User: The target is the Miro domain of mitochondrial Rho GTPase 1 from Cryptococcus neoformans var. neoformans serotype D, and the binder is a 63-residue minibinder.

Target sequence: RDLVRIVLVGDDGVGKSSIITSLIKEAFVTNVPHVVPEVTIPPEITPENFTTSIVDTSSNPRSRPHLLSSISRAHVICLVYSIADPSSFDRVAEYWLPLFRREGINVPVILVGNKIDLRGGRVTNQGLEDESAPIMREFKEVETVVECSALLPLNVSEVFYFAQKAVLH

Starting binder: MSRVFSEEDFKMHLKFNRLKQDAEGKSKEEALEALKKFMEKHKGNNSDLLEFLVEKFLKRFLQ

The predicted pose of the binder on its target:
């Protein structure tokens, strides 16, 4: 494999574009586009030394053709919710994961809980394990769960590390 | 079908997040000592993951 295509999905407003921007530029700021153009990262600056394509999406219904096309070409999906928006977490199991199954998507999924800065940057081991266990039990395609903040930043590189390793296994 | 990351890997990563959070208020010496204890406790686990996490920790707290 010469290319790893990582596709970020999730409800608009959870911070998908900010996560991508935070990975690429530490100086990245408030003027993040609604959807970031596809980014290609050379292999020498990736953890696994593979060319990496990072694809952003929108949950807007008008963007559904692009969303479906993007996930069909994905090698791994980063499904993002916001820890500050409980409805975005509910949609993980109620909407997003079933959508991937209906579309025949068989790639690994990294579940990403963004915006831990609104919780003071703290991850509670018990809370995350308790919330994720039912999802991971029902959906074997969910490889692991990572909490992050694009703002601080915190754990952003880890999201993409987990995504690459899930593909290369 | 099996996952690449075990339950042990997931728990190790969660504990590493706690280590990073606690280190934000510590001196470099205290942060390094905490990291060394973590590495010793987990050296029998996923070495690729641990090495990655350690490198990120060092970069954040040692510049």
């Amino acid at each position: 494999r010469d290319l790893v295509r990582i596709v970020l999905v999730g409800d608009d407003g959870v911070g998908k574009s900010s996560i991508i921007t935070s990975l690429i530029k530490e100086a990245f700021v408030t003027n993040v586009p609604h959807v970031v153009p596809e980014v290609t990262i050379p292999p020498e600056i990736t953890p696994e030394n593979f060319t990496t394509s990072i694809v952003d999406t929108s949950s807007n219904p008008r963007s559904r053709p692009h969303l479906l096309s993007s996930i069909s070409r994905a090698h791994v999906i980063c499904l993002v919710y916001s820890i500050a928006d409980p409805s975005s977490f509910d949609r993980v199991a109620e909407y997003w994961l079933p959508l991937f199954r209906r579309e025949g998507i068989n790639v690994p999924v990294i579940l990403v809980g963004n915006k831990i800065d609104l919780r003071g940057g703290r991850v509670t081991n018990q809370g995350l394990e308790d919330e994720s266990a039912p999802i991971m039990r029902e959906f074997k395609e969910v490889e692991t769960v990572v909490e992050c903040s694009a703002l601080l930043p915190l754990n952003v590189s880890e999201v993409f590390y987990f995504a690459q390793k899930a593909v290369l296994h | 079908m099996s996952r690449v990351f075990s339950e042990e890997d997931f728990k190790m990563h969660l504990k590493f997040n706690r280590l990073k959070q606690d280190a934000e208020g510590k001196s470099k010496e205290e942060a390094l000592e905490a990291l060394k204890k973590f590495m010793e406790k987990h050296k029998g686990n996923n070495s690729d993951l641990l090495e990655f996490l350690v490198e990120k920790f060092l970069k954040r707290f040692l510049q």

Where do they meet?

Expert: The site combines hydrophobic target residues, including V145, V146, Y161 and F162, with polar ones such as N125, N155 and E158. The binder covers it with its N-terminal loop and helices 1 and 3. All structures and binding effects here are computed predictions, not measurements. Each step is compared with the reference, the best design so far.

User: What does V4->Y + L14->F + D48->E do?

Expert: It is predicted to diminish binding. In the binder's loop, Y4 keeps a backbone hydrogen bond to target E143, but its packing shifts from E143 and A166 toward K165. On helix 1, F14 still lies against target L128 and E129. On helix 3, the new glutamate retains the salt bridge to target K165, loses a backbone bond to Y161 and approaches the target's own E48. No single mutation can be blamed.

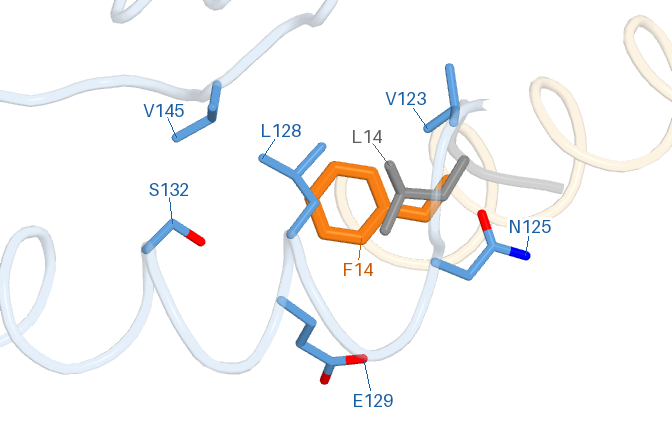
L14->F near target N125, L128 and E129, with the old side chain gray, the new one orange and target residues blue. The close-ups each come from a single predicted structure, whose polar contacts are dashed; only those that persist from model to model count as bonds in the text.

User: And K20->M + D48->E?

Expert: This pair comes out behind in the prediction. Binder K20, on helix 1, hydrogen-bonds to target N155 and pairs with E158, whereas methionine finds no lasting partner. Binder E48 still pairs with target K165, so the lost polar contacts at position 20 are the likelier cause.

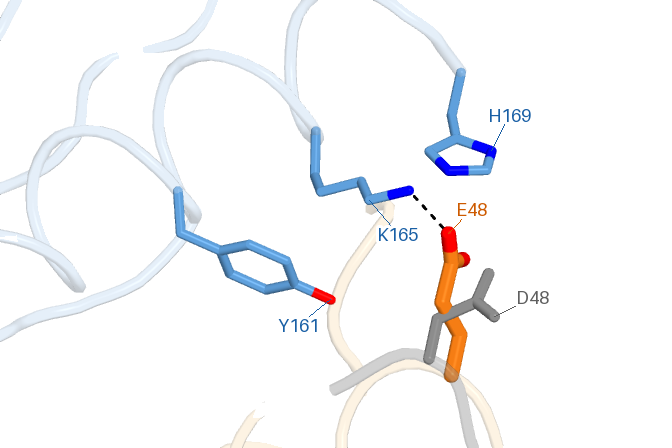
D48->E beside target Y161, K165 and H169.

User: What about K56->Q?

Expert: It is predicted to boost binding and becomes the reference. The helix 3 lysine rests against target S157, while glutamine only grazes S157 and E158. Binder R3 also gains a bond to the backbone of target F139, but the contacts do not clearly explain the improvement.

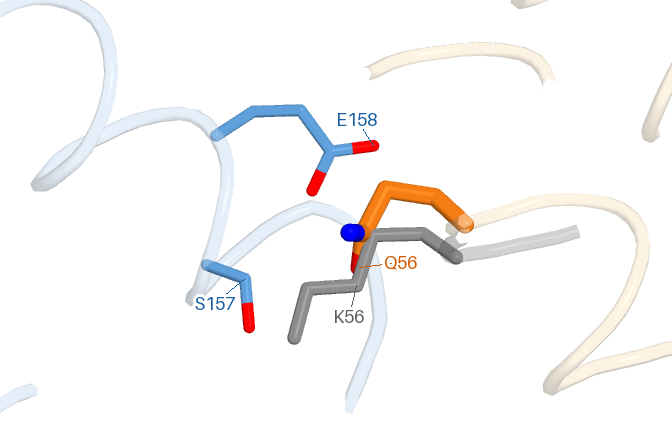
K56->Q beside target S157 and E158.

User: How does M1->D + F52->Y + Q56->N fare?

Expert: The result is a poorer predicted binder. On helix 3, Y52 and N56 both hydrogen-bond to target S157, while the binder's first residue loses its faint contact with target K140. New hydrogen bonds may not repay the cost of taking polar groups out of water, though these mutations cannot be judged separately.

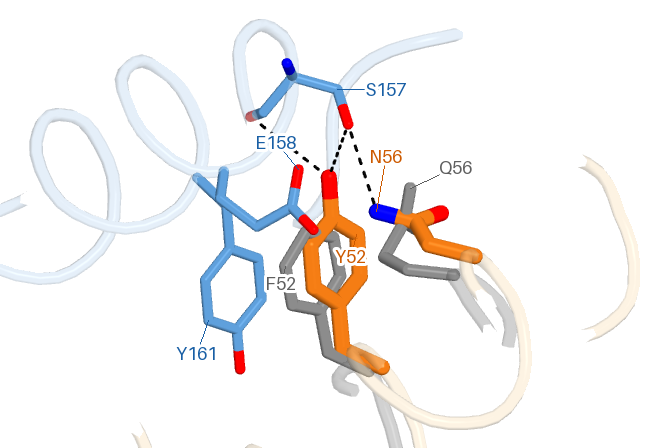
F52->Y + Q56->N near target S157, E158 and Y161.

User: What happens with R3->L?

Expert: It is predicted to diminish binding greatly. The loop arginine hydrogen-bonds to the backbone of target M136, F139 and V142. Leucine's side chain cannot do this and merely brushes target K140 and E143. Binder F5 also loses its backbone bond to target E143, suggesting that arginine anchors the loop.

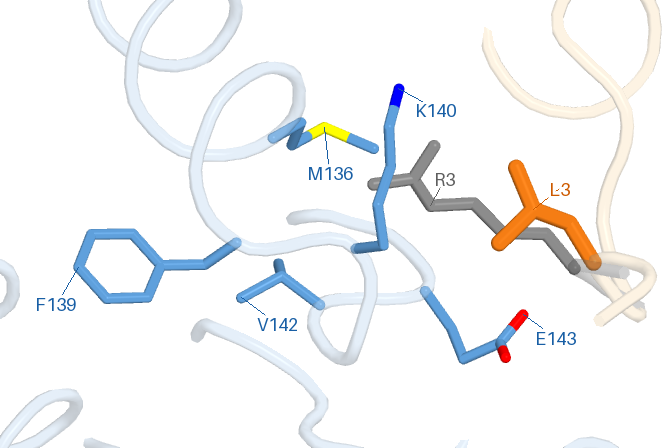
R3->L among target M136, F139, K140, V142 and E143.

User: And V4->Y + F10->R?

Expert: Predicted binding is about the same, so the reference stays. Binder Y4 again lies against target K165 and H169. On helix 1, position 10 trades contact with target E129 and V145 for M136 and T144, which may be a roughly even exchange.

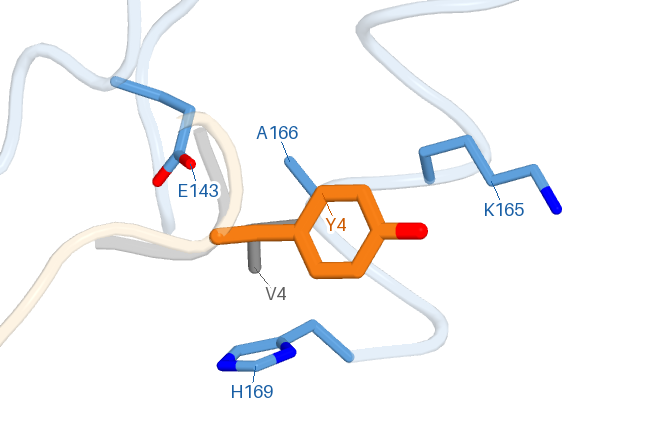
V4->Y near target E143, K165, A166 and H169.

User: What of V4->F + A31->R + Q56->M?

Expert: It comes out behind in the prediction. Binder F4 makes the same contacts as tyrosine, position 31 on helix 2 stays off the target, and M56, like glutamine, only skims target S157 and E158. These contacts leave the decline unexplained.

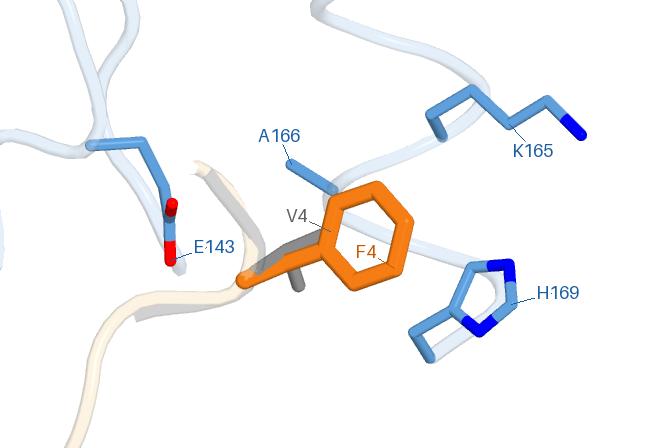
V4->F near target E143, K165, A166 and H169.

User: What does D48->E do alone?

Expert: It comes out level in the prediction and is not kept. The binder glutamate forms a salt bridge with target K165, but gives up the backbone bond to Y161 and sits near the negative target E48. The gain and the costs plausibly cancel.

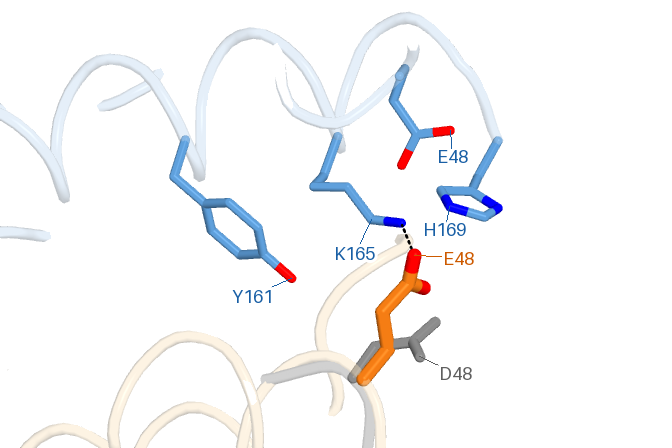
Binder D48->E with target E48, Y161, K165 and H169.

User: How about F10->W + K20->W?

Expert: This is a far poorer predicted binder, with no reliable placement on the target. In the reference, binder F10 touches target E129 and V145, and binder K20 engages target N155 and E158. Tryptophan may be too bulky at either position, but there are no trustworthy new contacts to check.

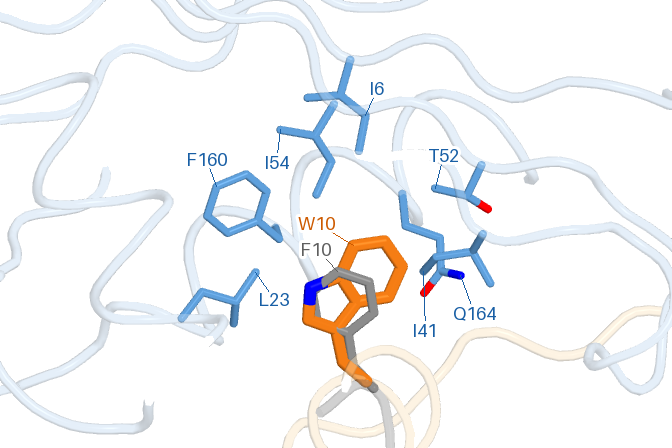
F10->W, with the old binder overlaid on the new pose, near target I6, L23, I41 and F160.

User: And V4->F + F10->A + A23->S?

Expert: It falls far behind in the prediction, and its binding mode is uncertain. Binder A23, on helix 1, has no stable target contact to lose, and F4 is compatible with docking in an earlier step. That casts suspicion on removing the ring that covers target E129 and V145, although F10->A is not isolated.

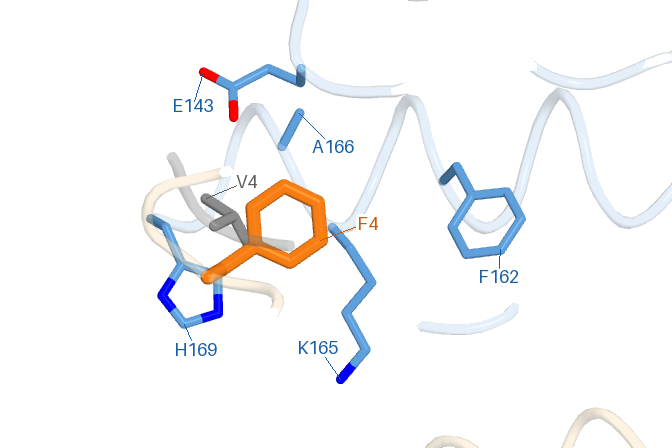
V4->F with target E143, F162, K165 and H169.

User: What does V4->Q + N17->Y give?

Expert: It gives a poorer predicted binder. Binder Q4 keeps most of valine's contacts. On helix 1, Y17 replaces asparagine's hydrogen bond to target N155 with one to the E147 backbone. Binder H13 loses touch with target V146, and binder F52 with target S157, so the larger ring may disturb the wider fit.

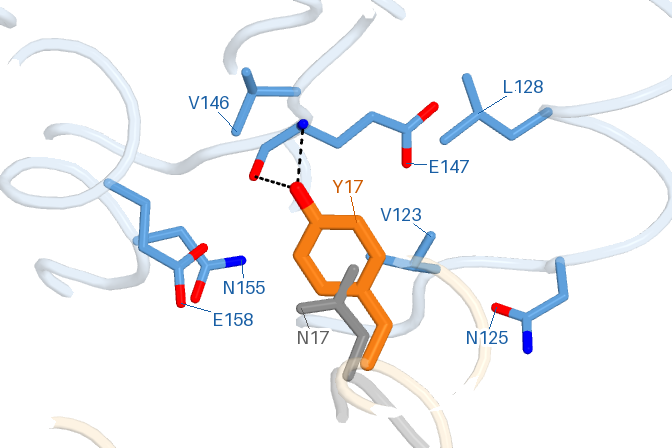
N17->Y among target V123, V146, E147 and N155.

User: And K20->D?

Expert: It is predicted to diminish binding sharply, leaving no dependable docked structure. A short, negative side chain replaces the lysine that reaches target N155 and E158. Repulsion from E158 and lost reach are both reasonable explanations.

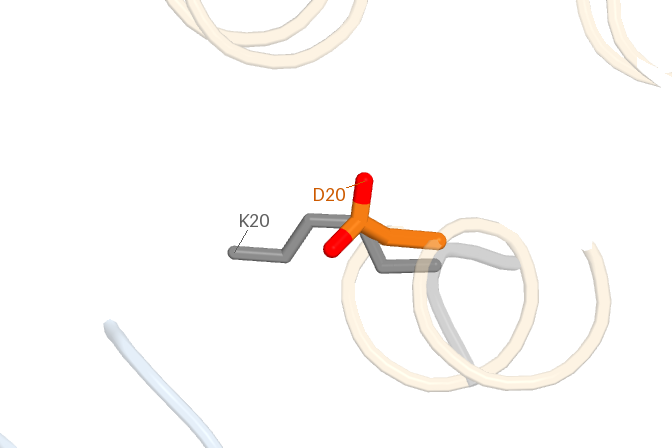
K20->D, with the old binder overlaid on the new pose and no target residue near enough to draw.

User: What about F5->V + H13->V + L14->H?

Expert: It comes out far behind in the prediction and cannot be placed with confidence. In the reference, binder F5 and H13 both touch target F162, while binder L14 meets target N125 and L128. Replacing the rings with valines and making position 14 more polar probably undermines this hydrophobic packing.

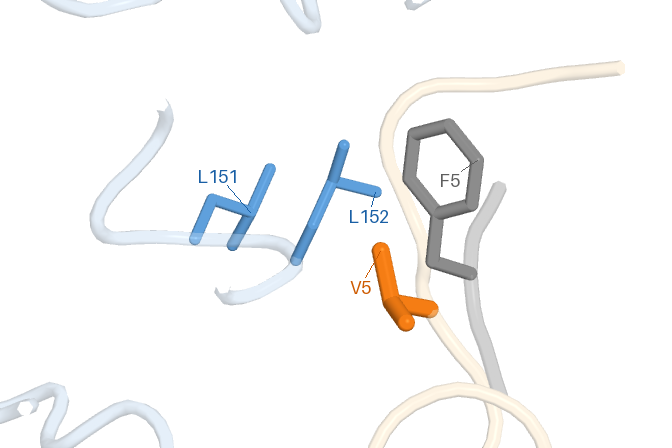
F5->V, with the old binder overlaid on the new pose, near target L151 and L152.

User: How does R3->M + K15->E + F52->Y do?

Expert: It is a much poorer predicted binder, with an unresolved position on the target. Binder K15, on helix 1, only grazes target N125 beforehand, while binder F52 lies against target S157, E158 and Y161. Methionine, like leucine, lacks arginine's hydrogen-bond donors, so losing the loop anchor is a likely contributor.

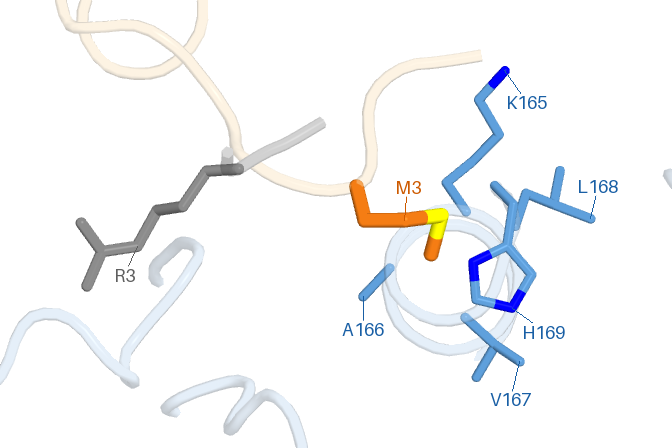
R3->M, with the old binder overlaid on the new pose, near target K165 through H169.

User: And F10->R + H13->F + L14->F?

Expert: This helix 1 combination is predicted to boost binding and becomes the reference. Binder R10 moves to target M136 and T144. Binder F13 keeps target V146 and F162 and adds E158, while binder F14 extends to target E129 and V145, the surface that position 10 vacates. The mutations may therefore complement each other, which could explain why neither earlier combination containing R10 or F14 helps.

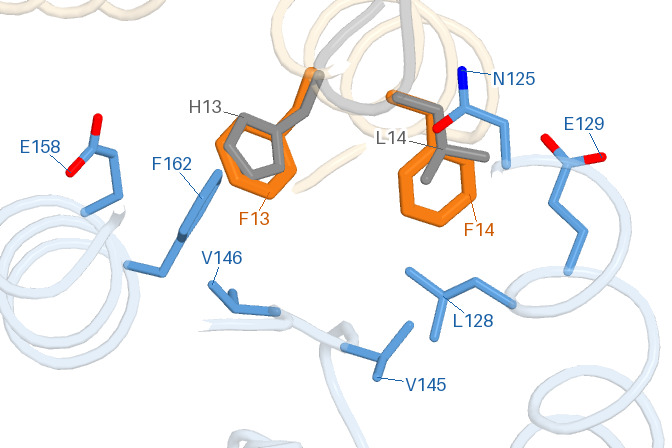
H13->F + L14->F against target L128, E129, V145, V146, E158 and F162.

User: What does V4->Y + K20->Q do?

Expert: It comes out slightly ahead in the prediction, and both mutations carry forward. Binder Y4 exchanges target A166 for K165. Binder Q20 loses the salt bridge to target E158, which binder R60 now supplies, but keeps the hydrogen bond to target N155. A long hydrogen-bonding side chain thus seems sufficient at position 20, consistent with the setbacks involving methionine, tryptophan and aspartate.

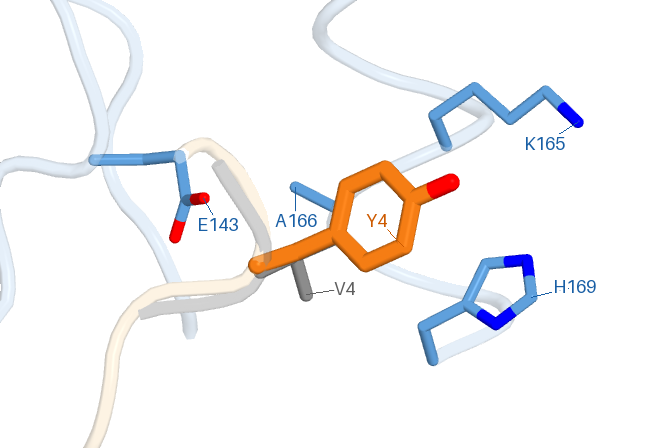
V4->Y beside target E143, K165, A166 and H169.

User: What about Q21->N?

Expert: Predicted binding is essentially unchanged, and the reference stands. Both helix 1 amides rest against target R122 and hydrogen-bond to the V123 backbone. Asparagine adds a bond from its own backbone to target R122, while binder F14 loses packing against target N125.

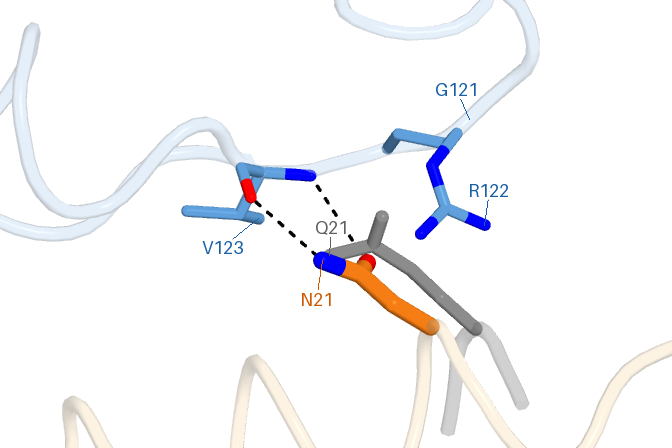
Q21->N beside target G121, R122 and V123.

User: And R18->S + Q21->N + D48->E?

Expert: This is a better predicted binder and becomes the reference. On helix 1, R18 has no steady partner, whereas S18 hydrogen-bonds to target N125, and binder N17 switches its bond from target N155 to N125. Binder N21 again bonds to target R122 and V123, and binder E48 pairs with target K165. Those two mutations are each neutral alone on earlier references, so the gain may come from serine or from the combination.

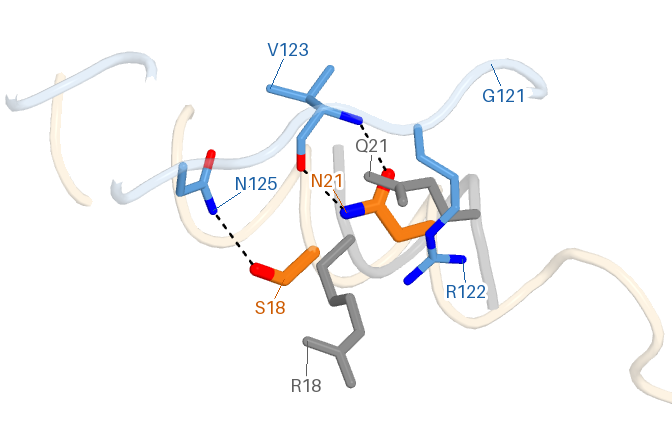
R18->S + Q21->N near target R122, V123 and N125.

User: Which design is best overall?

Expert: That last reference is, and it is a far better predicted binder than the start, with a confidently modelled interface. It carries V4->Y + F10->R + H13->F + L14->F + R18->S + K20->Q + Q21->N + D48->E + K56->Q.

Final binder: MSRYFSEEDRKMFFKFNSLQNDAEGKSKEEALEALKKFMEKHKGNNSELLEFLVEQFLKRFLQ

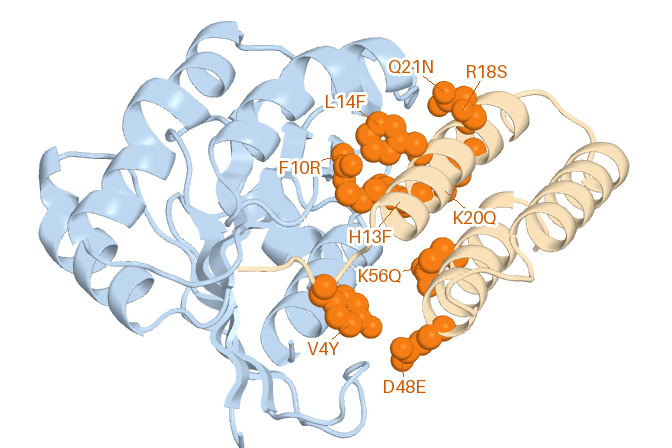
The final complex, with the target pale blue, the binder pale orange and side chains that differ from the start as orange spheres.

User: What does this target want from a binder?

Expert: The predictions favor arginine at binder position 3, bonding to the target backbone, with the backbone of binder residues 4 and 5 held against target E143. They favor phenylalanines at 13 and 14 over target L128, V145, V146 and F162, together with arginine at 10, which ends up paired with target E129. Binder F5, L49 and F52 continue the hydrophobic cover around target Y161 and F162.

At the polar edge, the favored design has compact hydrogen-bonding side chains at binder positions 17, 18 and 21, glutamine or lysine at 20 for target N155, an acid at 48 near target K165, and glutamine at 56. The predictions argue against a nonpolar residue at 3 or aspartate at 20. Less certainly, because the evidence comes from combinations, they also disfavor alanine or tryptophan at 10, valines at 5 and 13, methionine or tryptophan at 20, and tyrosine at 17 or 52.